# Reading a Nanobody Interface, One Replacement at a Time

The target is the cytotoxic translational repressor of a toxin-antitoxin stability system from a Chloroflexota bacterium, possibly one domain of it: MPSTLQKKDQLRVSTNIEGTPVCIARDAKPERIIRIYQQWHGPTEAHCDSGRTYYKIRTSKGIVCDIYREDMSQTWHIGQIYS

The binder is a nanobody, numbered sequentially along the chain, and it starts as: QVQLQESGGGLVQAGGSLRLSCAASGSTIIGNLMTWYRQAPGKQREWVATMFDESFIFYASSVEGRFTLSRDNAKNTVYLQMNSLKPEDTAVYYCNLDSEEGDYWGQGTQVTVSS

Predicted complex (target, then binder):
Amino acid sequence: MPSTLQKKDQLRVSTNIEGTPVCIARDAKPERIIRIYQQWHGPTEAHCDSGRTYYKIRTSKGIVCDIYREDMSQTWHIGQIYS
Amino acid sequence: QVQLQESGGGLVQAGGSLRLSCAASGSTIIGNLMTWYRQAPGKQREWVATMFDESFIFYASSVEGRFTLSRDNAKNTVYLQMNSLKPEDTAVYYCNLDSEEGDYWGQGTQVTVSS
């Protein structure tokens, strides 16, 4: 199934050539990522390669949140939203 | 120092087409969000469409299927192709460049769609 079939349930993310996220779209209007505070992988405690790559970001609209990519499906999701 | 110059507005009959241009200088469009907004008299400014690159383009529901956003990187210019125009599309159209250095706006171009 193309990822665009369920765009309301998934985060749209554009990455640069190195795979670093640069823009997100939760609704129709996209936001630029202006800062990445942290990057990490998880879960690591179970000694499994479940394969999520997390980023804590700030957007041009001032939102601070976590986003992550499921490595198996290559889908992006929003995690914790901070204020 | 960053400047955006919109062009291509005018008077057109309903059902017609126009192509707006936004030429940027002092900053590249590559790697930045390029957005069109519009504002009709007495109304709040309305988001129309945003482009990051050819794979990351989004439209407001009121214009989707009728408007197409594109760019020419060599000319540092973004285009808004407006087809099947309606009187409700009448507005001043503004180009916006959203970069790490800040937001930049053009002065706008008038689009008037007559019945």
């Amino acid at each position: 199934m193309p990822s665009t079939l369920q765009k309301k349930d998934q985060l749209r993310v554009s990455t640069n050539i190195e795979g670093t996220p640069v823009c997100i779209a939760r609704d129709a209007k996209p936001e630029r990522i202006i800062r990445i505070y942290q990057q990490w992988h998880g879960p690591t405690e179970a000694h499994c390669d479940s394969g999520r790559t997390y980023y804590k970001i700030r957007t041009s609209k001032g939102i601070v949140c976590d986003i992550y990519r499921e490595d198996m499906s290559q889908t992006w999701h929003i995690g914790q939203i901070y204020s | 120092q960053v400047q955006l110059q919109e062009s291509g507005g005018g008077l057109v009959q309903a059902g017609g087409s126009l192509r707006l241009s936004c030429a940027a200088s002092g900053s590249t469009i590559i790697g930045n969000l390029m957005t069109w907004y519009r504002q009709a008299p007495g109304k709040q400014r309305e988001w129309v469409a945003t482009m990051f690159d050819e794979s990351f383009i989004f439209y407001a529901s009121s214009v989707e299927g009728r408007f197409t956003l594109s760019r020419d990187n060599a000319k540092n210019t973004v285009y808004l192709q407006m087809n099947s125009l309606k009187p409700e599309d009448t507005a001043v159209y503004y180009c916006n460049l959203d970069s790490e250095e800040g937001d930049y706006w053009g002065q706008g171009t008038q689009v008037t769609v007559s019945s």

Everything here is computed: the structures are models, the outcomes are predicted interface quality, and no experiment stands behind either.

Now look at the site. In the starting model, the nanobody sits on target residues R12, V13 and S14, on V22 to A25, and on the stretch from A28 to R32. This surface is mixed. C23, A25 and P30 offer small or nonpolar contacts, while R12, K29 and R32 carry positive charge.

The binder meets it with three groups of residues. From CDR2, F52 touches S14, V22 and C23, F56 and F58 spread over R12, P30 and their neighbors, T50 touches P30, and the backbone of S55 hydrogen-bonds to R12. From CDR3, D98 forms a salt bridge with R32 and a hydrogen bond to the target's S60. L33 in CDR1 and the framework residues Y37 and W47 complete the contact.

We take each mutant against the parent sequence, meaning the best design so far. Try to answer before reading on.

## E100->L

Residue E100 lies in CDR3, where it makes only slight contact with the target's R32. Does the E100->L mutant still hold onto the target as well as before?

Prediction: Yes, just as well. L100 now rests against R32, but L33 loses its contact with P30. A modest gain and a modest loss may offset each other. The parent sequence stays as it is.

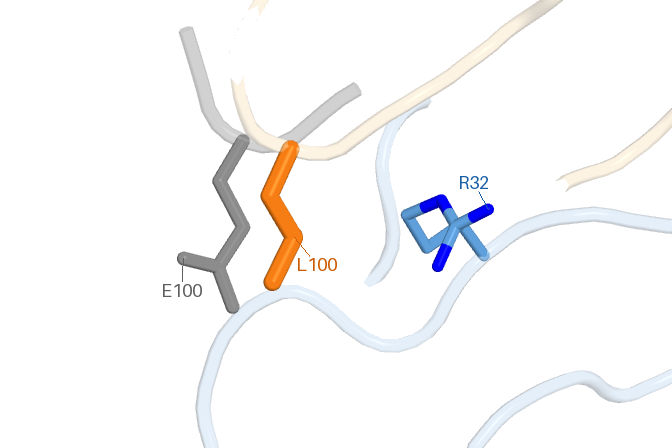
Close-up of E100->L, with the old side chain in gray, the new one in orange and target residue R32 in blue. Here and below, any dashes link polar atoms that lie close in one sampled model; the text counts only contacts that most of the models share.

## F52->G

F52, in CDR2, lies against S14, V22 and C23 of the target. Would F52->G likely compromise the hold of the binder on the target?

Prediction: Yes, likely compromising it. The mutant has no pose the model can trust, so its contacts can't be read. Glycine has no side chain to replace what the phenylalanine offers, which is probably the problem. The parent sequence keeps F52.

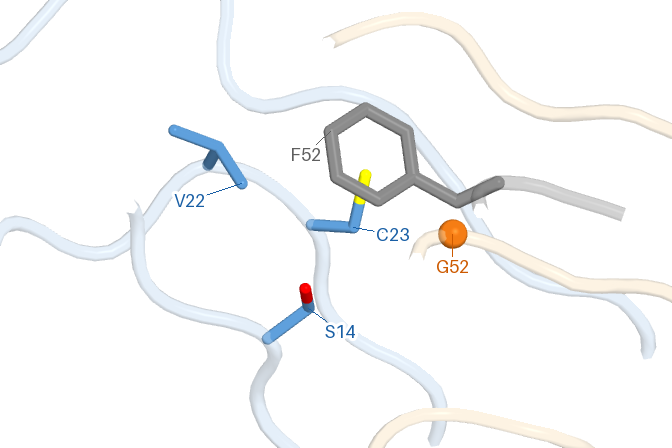
Close-up of F52->G, with target residues S14, V22 and C23.

## F52->Y + D53->S

Here two neighbors in CDR2 change together. F52 covers S14, V22 and C23, while D53 only grazes S14. Explain what F52->Y + D53->S does to the binding of the binder.

Prediction: It leaves binding about unchanged. Y52 touches the same three target residues as F52 did, and S53 has no lasting contact. Tyrosine is also a large aromatic, which probably explains why the contacts carry over. The parent sequence is unchanged.

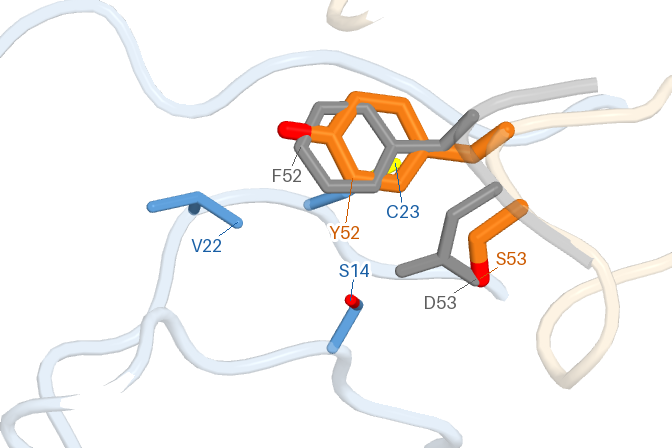
Close-up of F52->Y + D53->S, with target residues S14, V22 and C23.

## L33->Q + F58->I

L33, in CDR1, contacts C23, P30, E31 and R32 of the target. F58, in CDR2, contacts R12, A25, A28 and P30. I need a binder at least as good as the parent sequence. Does the L33->Q + F58->I mutant clear that bar?

Prediction: No, it falls short. Neither new side chain can be placed with confidence. The pair swaps a nonpolar side chain for a polar one and removes an aromatic ring; either change could hurt, and this mutant can't say which does. Both replacements are dropped.

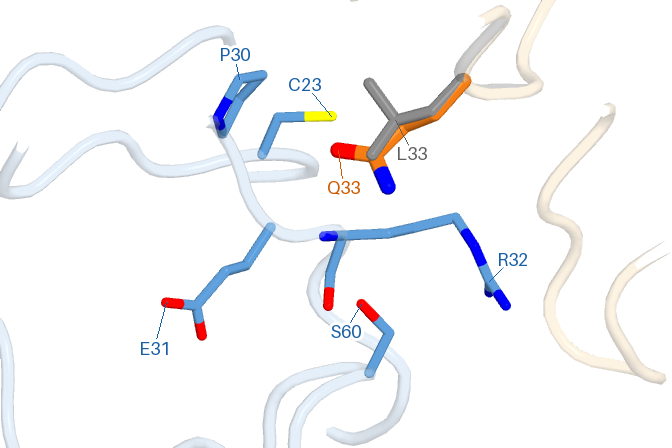
Close-up of L33->Q, the mutant laid onto the earlier design's pose, with target residues C23, P30, E31, R32 and S60.

## F58->D

Now F58 changes alone, from the same contacts with R12, A25, A28 and P30. Is F58->D likely to strengthen binding?

Prediction: No, it probably weakens it. The model offers no dependable pose for D58. Aspartate could in principle attract R12, but it is small and charged, and likely a poor stand-in for a ring resting on A25 and P30. F58 stays.

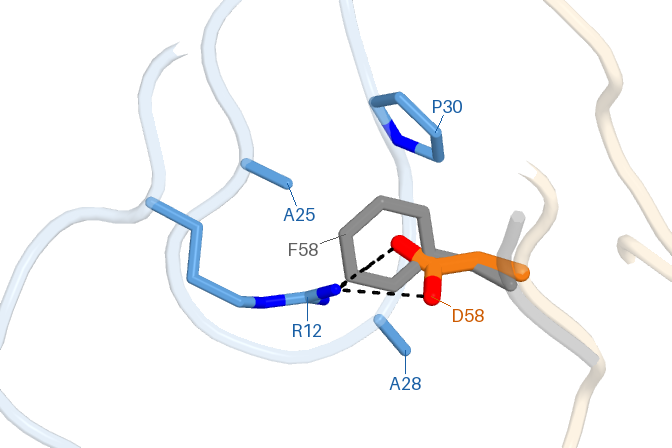
Close-up of F58->D, with target residues R12, A25, A28 and P30.

## F52->D

Back to F52, with its contacts to S14, V22 and C23. Estimate whether F52->D improves, impairs, or maintains binding.

Prediction: Likely improves. D52 hydrogen-bonds to S14 and still touches C23, though V22 is given up. The whole pose shifts as well: W47 gains P30, E54 gains N16 and F58 gains S14, while L33 loses P30 and E31, and F56 loses C23. A short acid probably suits S14 in this positively charged neighborhood, but the shift makes it hard to say how much of the gain is its own. D52 enters the parent sequence.

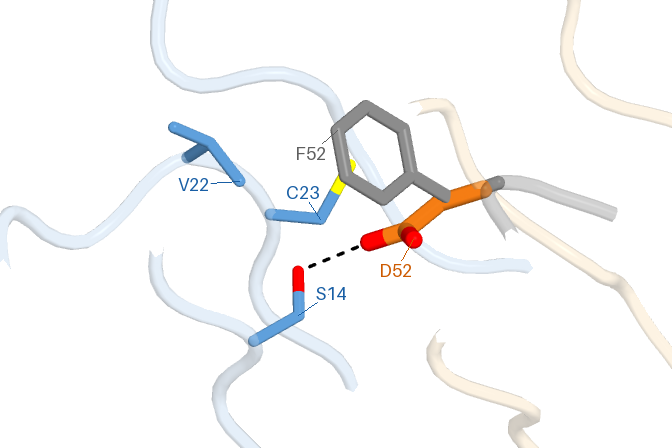
Close-up of F52->D, with target residues S14, V22 and C23.

## D52->E

D52 hydrogen-bonds to S14 and lies against C23. Glutamate keeps the charge and adds one carbon to the side chain. Does the D52->E mutant still hold onto the target as well as before?

Prediction: No, it holds on far less well. The model no longer settles on a reliable pose. Since the charge is the same, the extra length is the likely culprit. D52 stays.

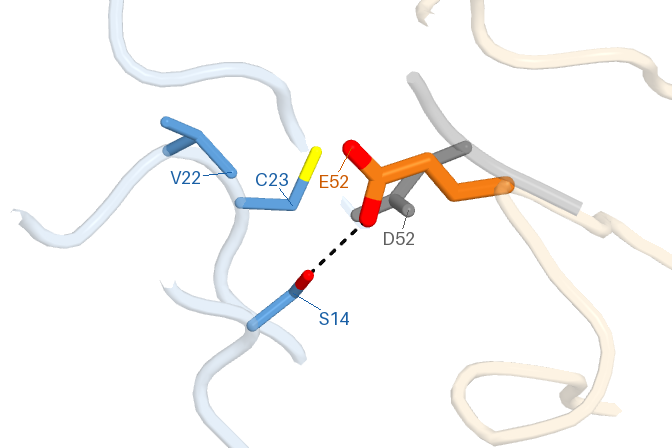
Close-up of D52->E, with target residues S14, V22 and C23.

## S99->I

S99 sits in CDR3, and its contact with the target's R32 is slight. Would S99->I likely compromise the hold of the binder on the target?

Prediction: Unlikely; the hold probably stays about the same. I99 makes no lasting contact with the target. A side chain that does little in the parent can probably be exchanged at little cost. The parent sequence keeps S99.

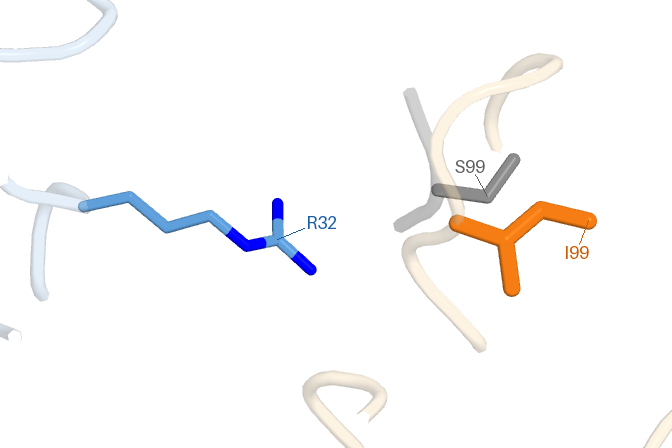
Close-up of S99->I, with target residue R32.

## F58->P

In the current parent sequence, F58 touches R12, S14, C23, A25 and P30. Explain what F58->P does to the binding of the binder.

Prediction: It impairs binding severely. P58 has no pose worth trusting. Proline is smaller than phenylalanine, has no aromatic ring, and restricts the backbone; any of these may contribute. F58 stays.

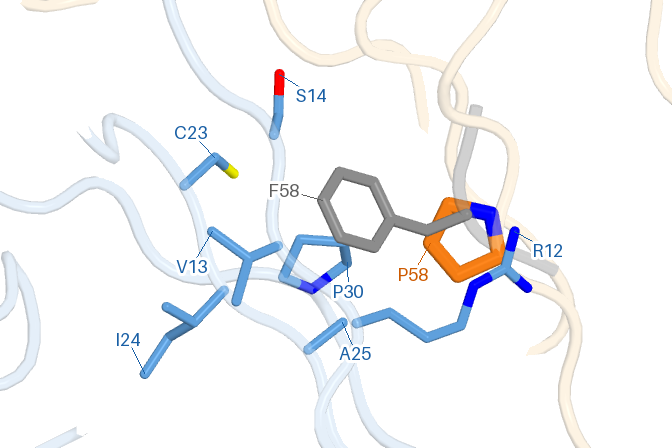
Close-up of F58->P, with target residues R12, V13, S14, C23, I24, A25 and P30.

## T35->Q + F58->V

T35, in CDR1, lies against the target's K29. F58 has the five contacts just described. I need a binder at least as good as the parent sequence. Does the T35->Q + F58->V mutant clear that bar?

Prediction: No, it falls far short. Neither Q35 nor V58 is placed confidently. Valine is much smaller than phenylalanine and lacks its ring, which may matter, but glutamine changes at the same time, so the blame can't be divided. The parent sequence is unchanged.

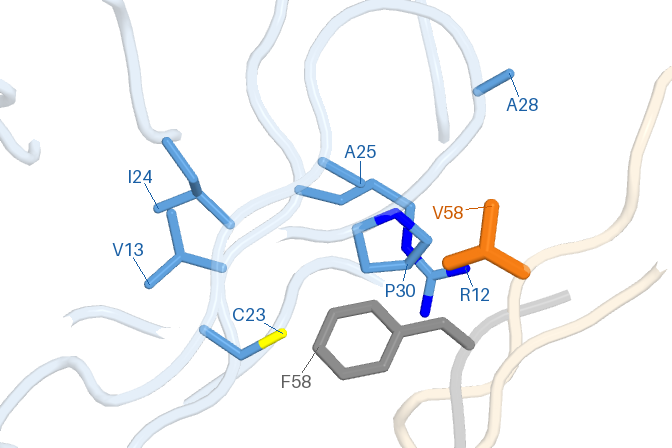
Close-up of F58->V, with target residues R12, V13, C23, I24, A25, A28 and P30.

## E54->N

E54, in CDR2, lies against N16 of the target. Asparagine is shorter and carries no charge. Is E54->N likely to strengthen binding?

Prediction: Yes, likely. Yet N54 touches the same N16, and the only other listed change is a loss, that of D98's packing against K29. The contacts don't explain the gain. N54 joins the parent sequence.

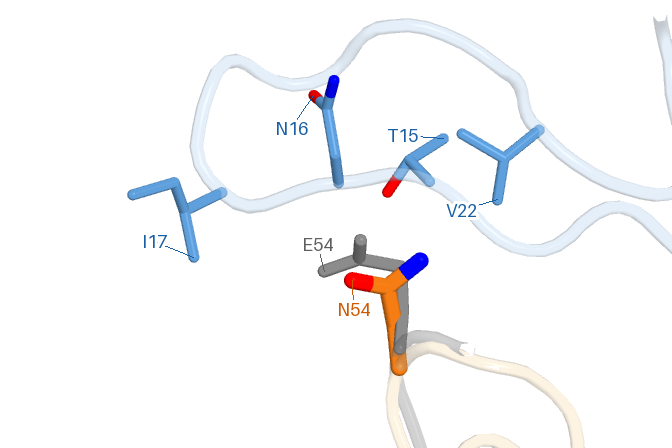
Close-up of E54->N, with target residues T15, N16, I17 and V22.

## E100->L, in the current parent sequence

We have met this replacement before, but the parent now carries D52 and N54, and E100 has no lasting contact with the target. Estimate whether E100->L improves, impairs, or maintains binding.

Prediction: Likely improves. L100 rests against R32, and both Y37 and D98 gain contact with K29. Leucine can probably lie along the nonpolar part of the arginine side chain. The same replacement made little difference in the starting design, so its value seems to depend on its surroundings. L100 is carried forward.

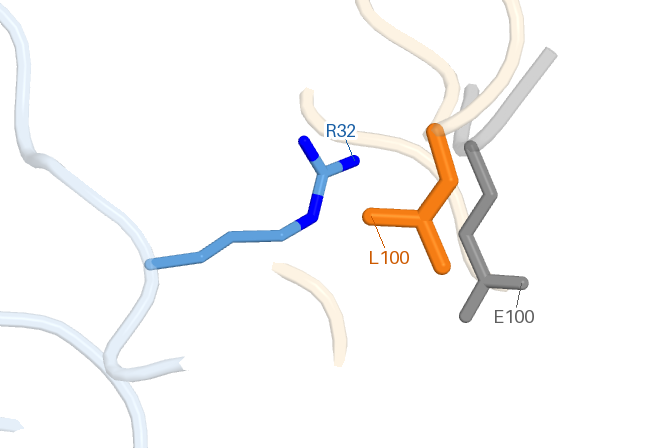
Close-up of E100->L, with target residue R32.

## D98->R + L100->R

D98 forms salt bridges with the target's K29 and R32, and its backbone hydrogen-bonds to R32. L100 also touches R32. Does the D98->R + L100->R mutant still hold onto the target as well as before?

Prediction: No, it holds on far less well. Neither arginine has a dependable placement. Two positive charges facing K29 and R32 probably repel them, and D98's salt bridges are gone. The two replacements come together, so their shares are unknown. Both are dropped.

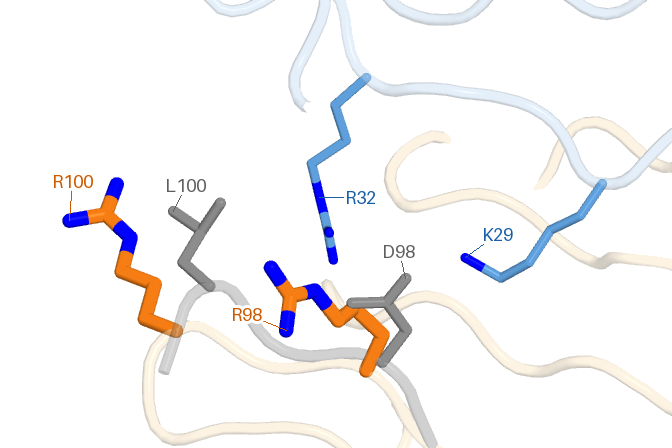
Close-up of D98->R + L100->R, the mutant laid onto the earlier design's pose, with target residues K29 and R32.

## D53->M + N54->E

D53 now forms a salt bridge with R32, and N54 touches N16. The mutant gives up that salt bridge and returns position 54 to glutamate. Would D53->M + N54->E likely compromise the hold of the binder on the target?

Prediction: Unlikely; the hold would probably tighten. M53 lies against both C23 and R32, and E54 still touches N16. Methionine's long, nonpolar side chain may make up for the lost salt bridge, though the gain belongs to the pair. M53 and E54 enter the parent sequence.

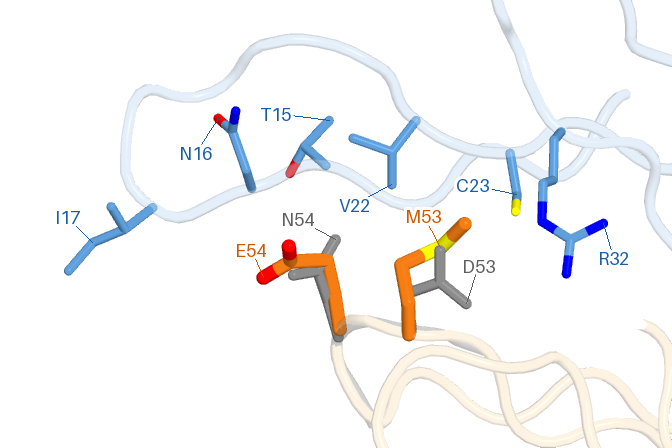
Close-up of D53->M + N54->E, with target residues T15, N16, I17, V22, C23 and R32.

## F58->L

F58 still touches R12, S14, C23, A25 and P30. Leucine is nonpolar too, but it has no ring. Explain what F58->L does to the binding of the binder.

Prediction: It impairs binding severely. No trustworthy pose emerges for L58. Being nonpolar is apparently not enough here; the size and flatness of the aromatic ring probably matter. F58 stays.

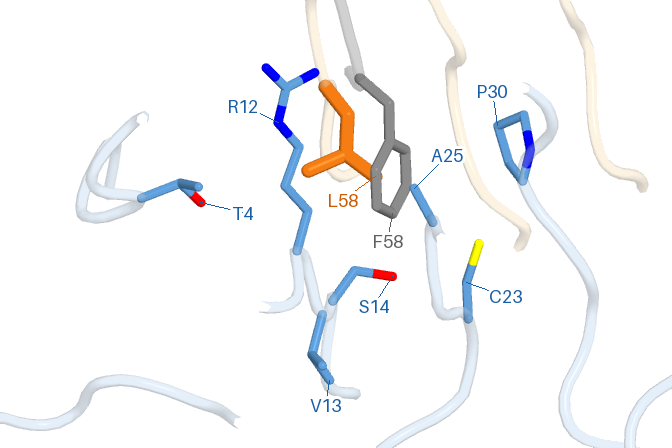
Close-up of F58->L, with target residues T4, R12, V13, S14, C23, A25 and P30.

## D52->N

D52 hydrogen-bonds to S14 and touches C23. Asparagine is nearly the same size but neutral. I need a binder at least as good as the parent sequence. Does the D52->N mutant clear that bar?

Prediction: No, it falls short. N52 keeps both the hydrogen bond to S14 and the contact with C23, so the listed contacts show no loss. What does change is the negative charge, which probably helps on a surface with R12, K29 and R32. D52 stays.

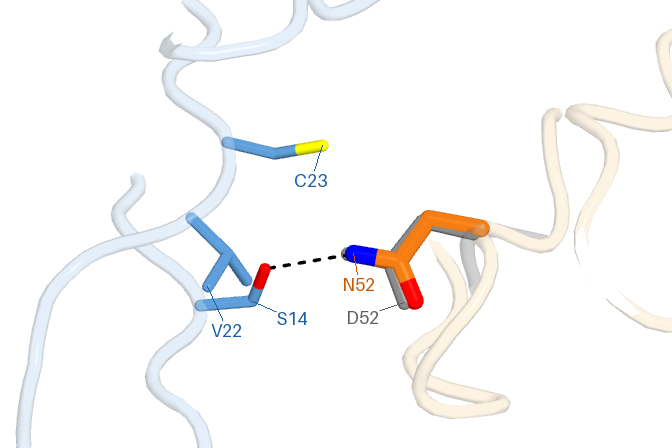
Close-up of D52->N, with target residues S14, V22 and C23.

## F58->W

This replacement keeps an aromatic side chain at position 58 but makes it larger. F58 starts from its contacts with R12, S14, C23, A25 and P30. Is F58->W likely to strengthen binding?

Prediction: No, it probably weakens it. W58 keeps all five contacts and adds V13 and I24, so the contacts alone don't explain the result. Tryptophan's extra bulk may fit poorly. The parent sequence keeps F58.

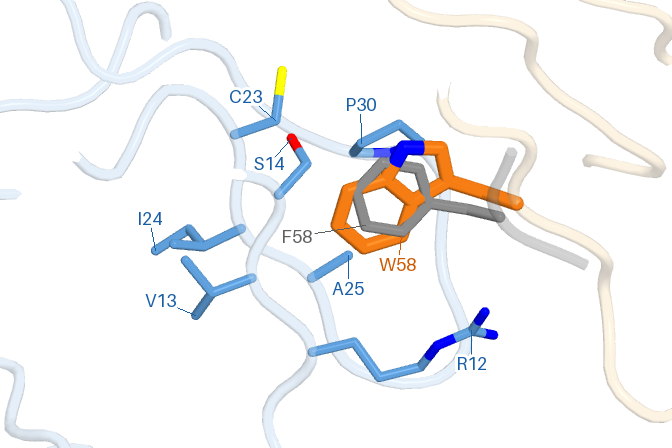
Close-up of F58->W, with target residues R12, V13, S14, C23, I24, A25 and P30.

## T50->S + F58->L

T50, in CDR2, touches P30, and F58 has its usual five contacts. Estimate whether T50->S + F58->L improves, impairs, or maintains binding.

Prediction: Likely impairs, and severely. S50 still touches P30, but L58 reaches only R12 and P30. L33 trades R32 for P30, while W47 and the backbone of S61 both lose D27. F58->L is just as damaging alone, so the smaller, ringless side chain probably accounts for much of this; the effect of T50->S can't be separated. Neither is kept.

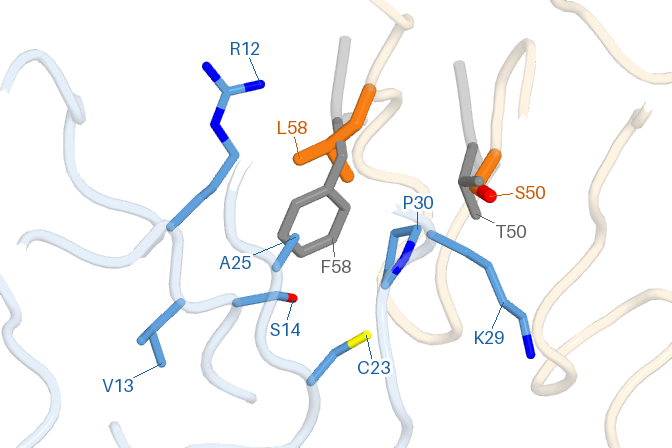
Close-up of T50->S + F58->L, with target residues R12, V13, S14, C23, A25, K29 and P30.

## E54->Q + Y59->T

E54 touches N16, and Y59, also in CDR2, only grazes R12 and D27. Does the E54->Q + Y59->T mutant still hold onto the target as well as before?

Prediction: Yes, about as well. Q54 keeps N16 and adds V22, while T59 grazes only D27. Glutamine is close to glutamate in size, which may be why the contact with N16 survives. The parent sequence remains as it was.

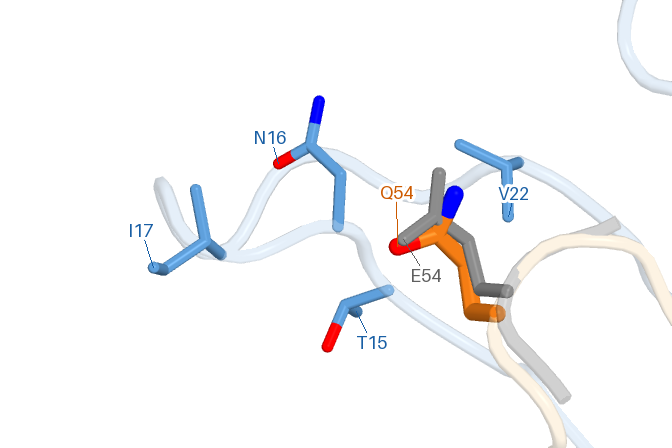
Close-up of E54->Q, with target residues T15, N16, I17 and V22.

## The final design

The best design differs from the start by F52->D, D53->M and E100->L; position 54 passes through asparagine and returns to glutamate. It is predicted to be far better than the start, with moderate confidence in its interface: QVQLQESGGGLVQAGGSLRLSCAASGSTIIGNLMTWYRQAPGKQREWVATMDMESFIFYASSVEGRFTLSRDNAKNTVYLQMNSLKPEDTAVYYCNLDSLEGDYWGQGTQVTVSS

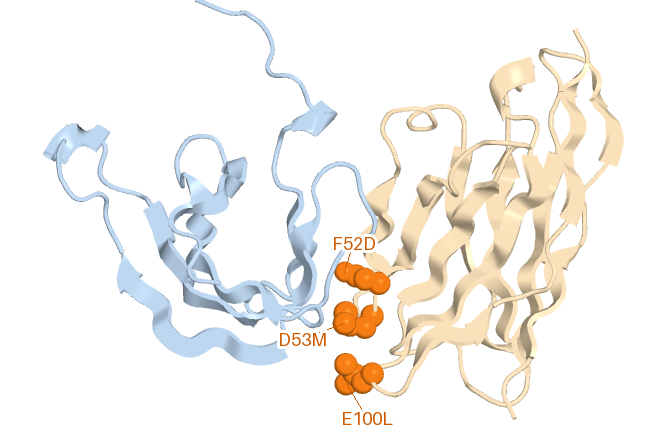
The whole final complex, with the target in pale blue, the binder in pale orange, and the side chains that differ from the start as orange spheres.

## What this target wants from a binder

The predictions favor phenylalanine at position 58, resting on R12, S14, C23, A25 and P30. Aspartate, proline, leucine and tryptophan each do worse there on their own, and isoleucine and valine do worse alongside a second change. Keep the ring, and avoid making it either smaller or larger.

At position 52, they favor a short acid beside S14 and C23. Glutamate is too long, and asparagine keeps the contacts but not the charge. In the starting design, glycine is worse than phenylalanine, while tyrosine, tested with D53->S, is about equal to it.

Near K29 and R32, they favor a negative charge at 98 and a nonpolar side chain at 100. Leucine at 100 helps only in the later parent. Avoid positive charge here, although the two arginines were tested only as a pair.

Methionine at 53 looks useful against C23 and R32, but its gain arrives together with E54. Position 54 seems tolerant: glutamate, asparagine and glutamine all touch N16, and which is preferred may depend on the surroundings. The side chain at 99 seems to matter little.

L33, T35 and T50 also line the interface, but they change only in company, so the safest course is to leave them alone. And remember N52 and W58: similar or even additional contacts don't guarantee a better prediction.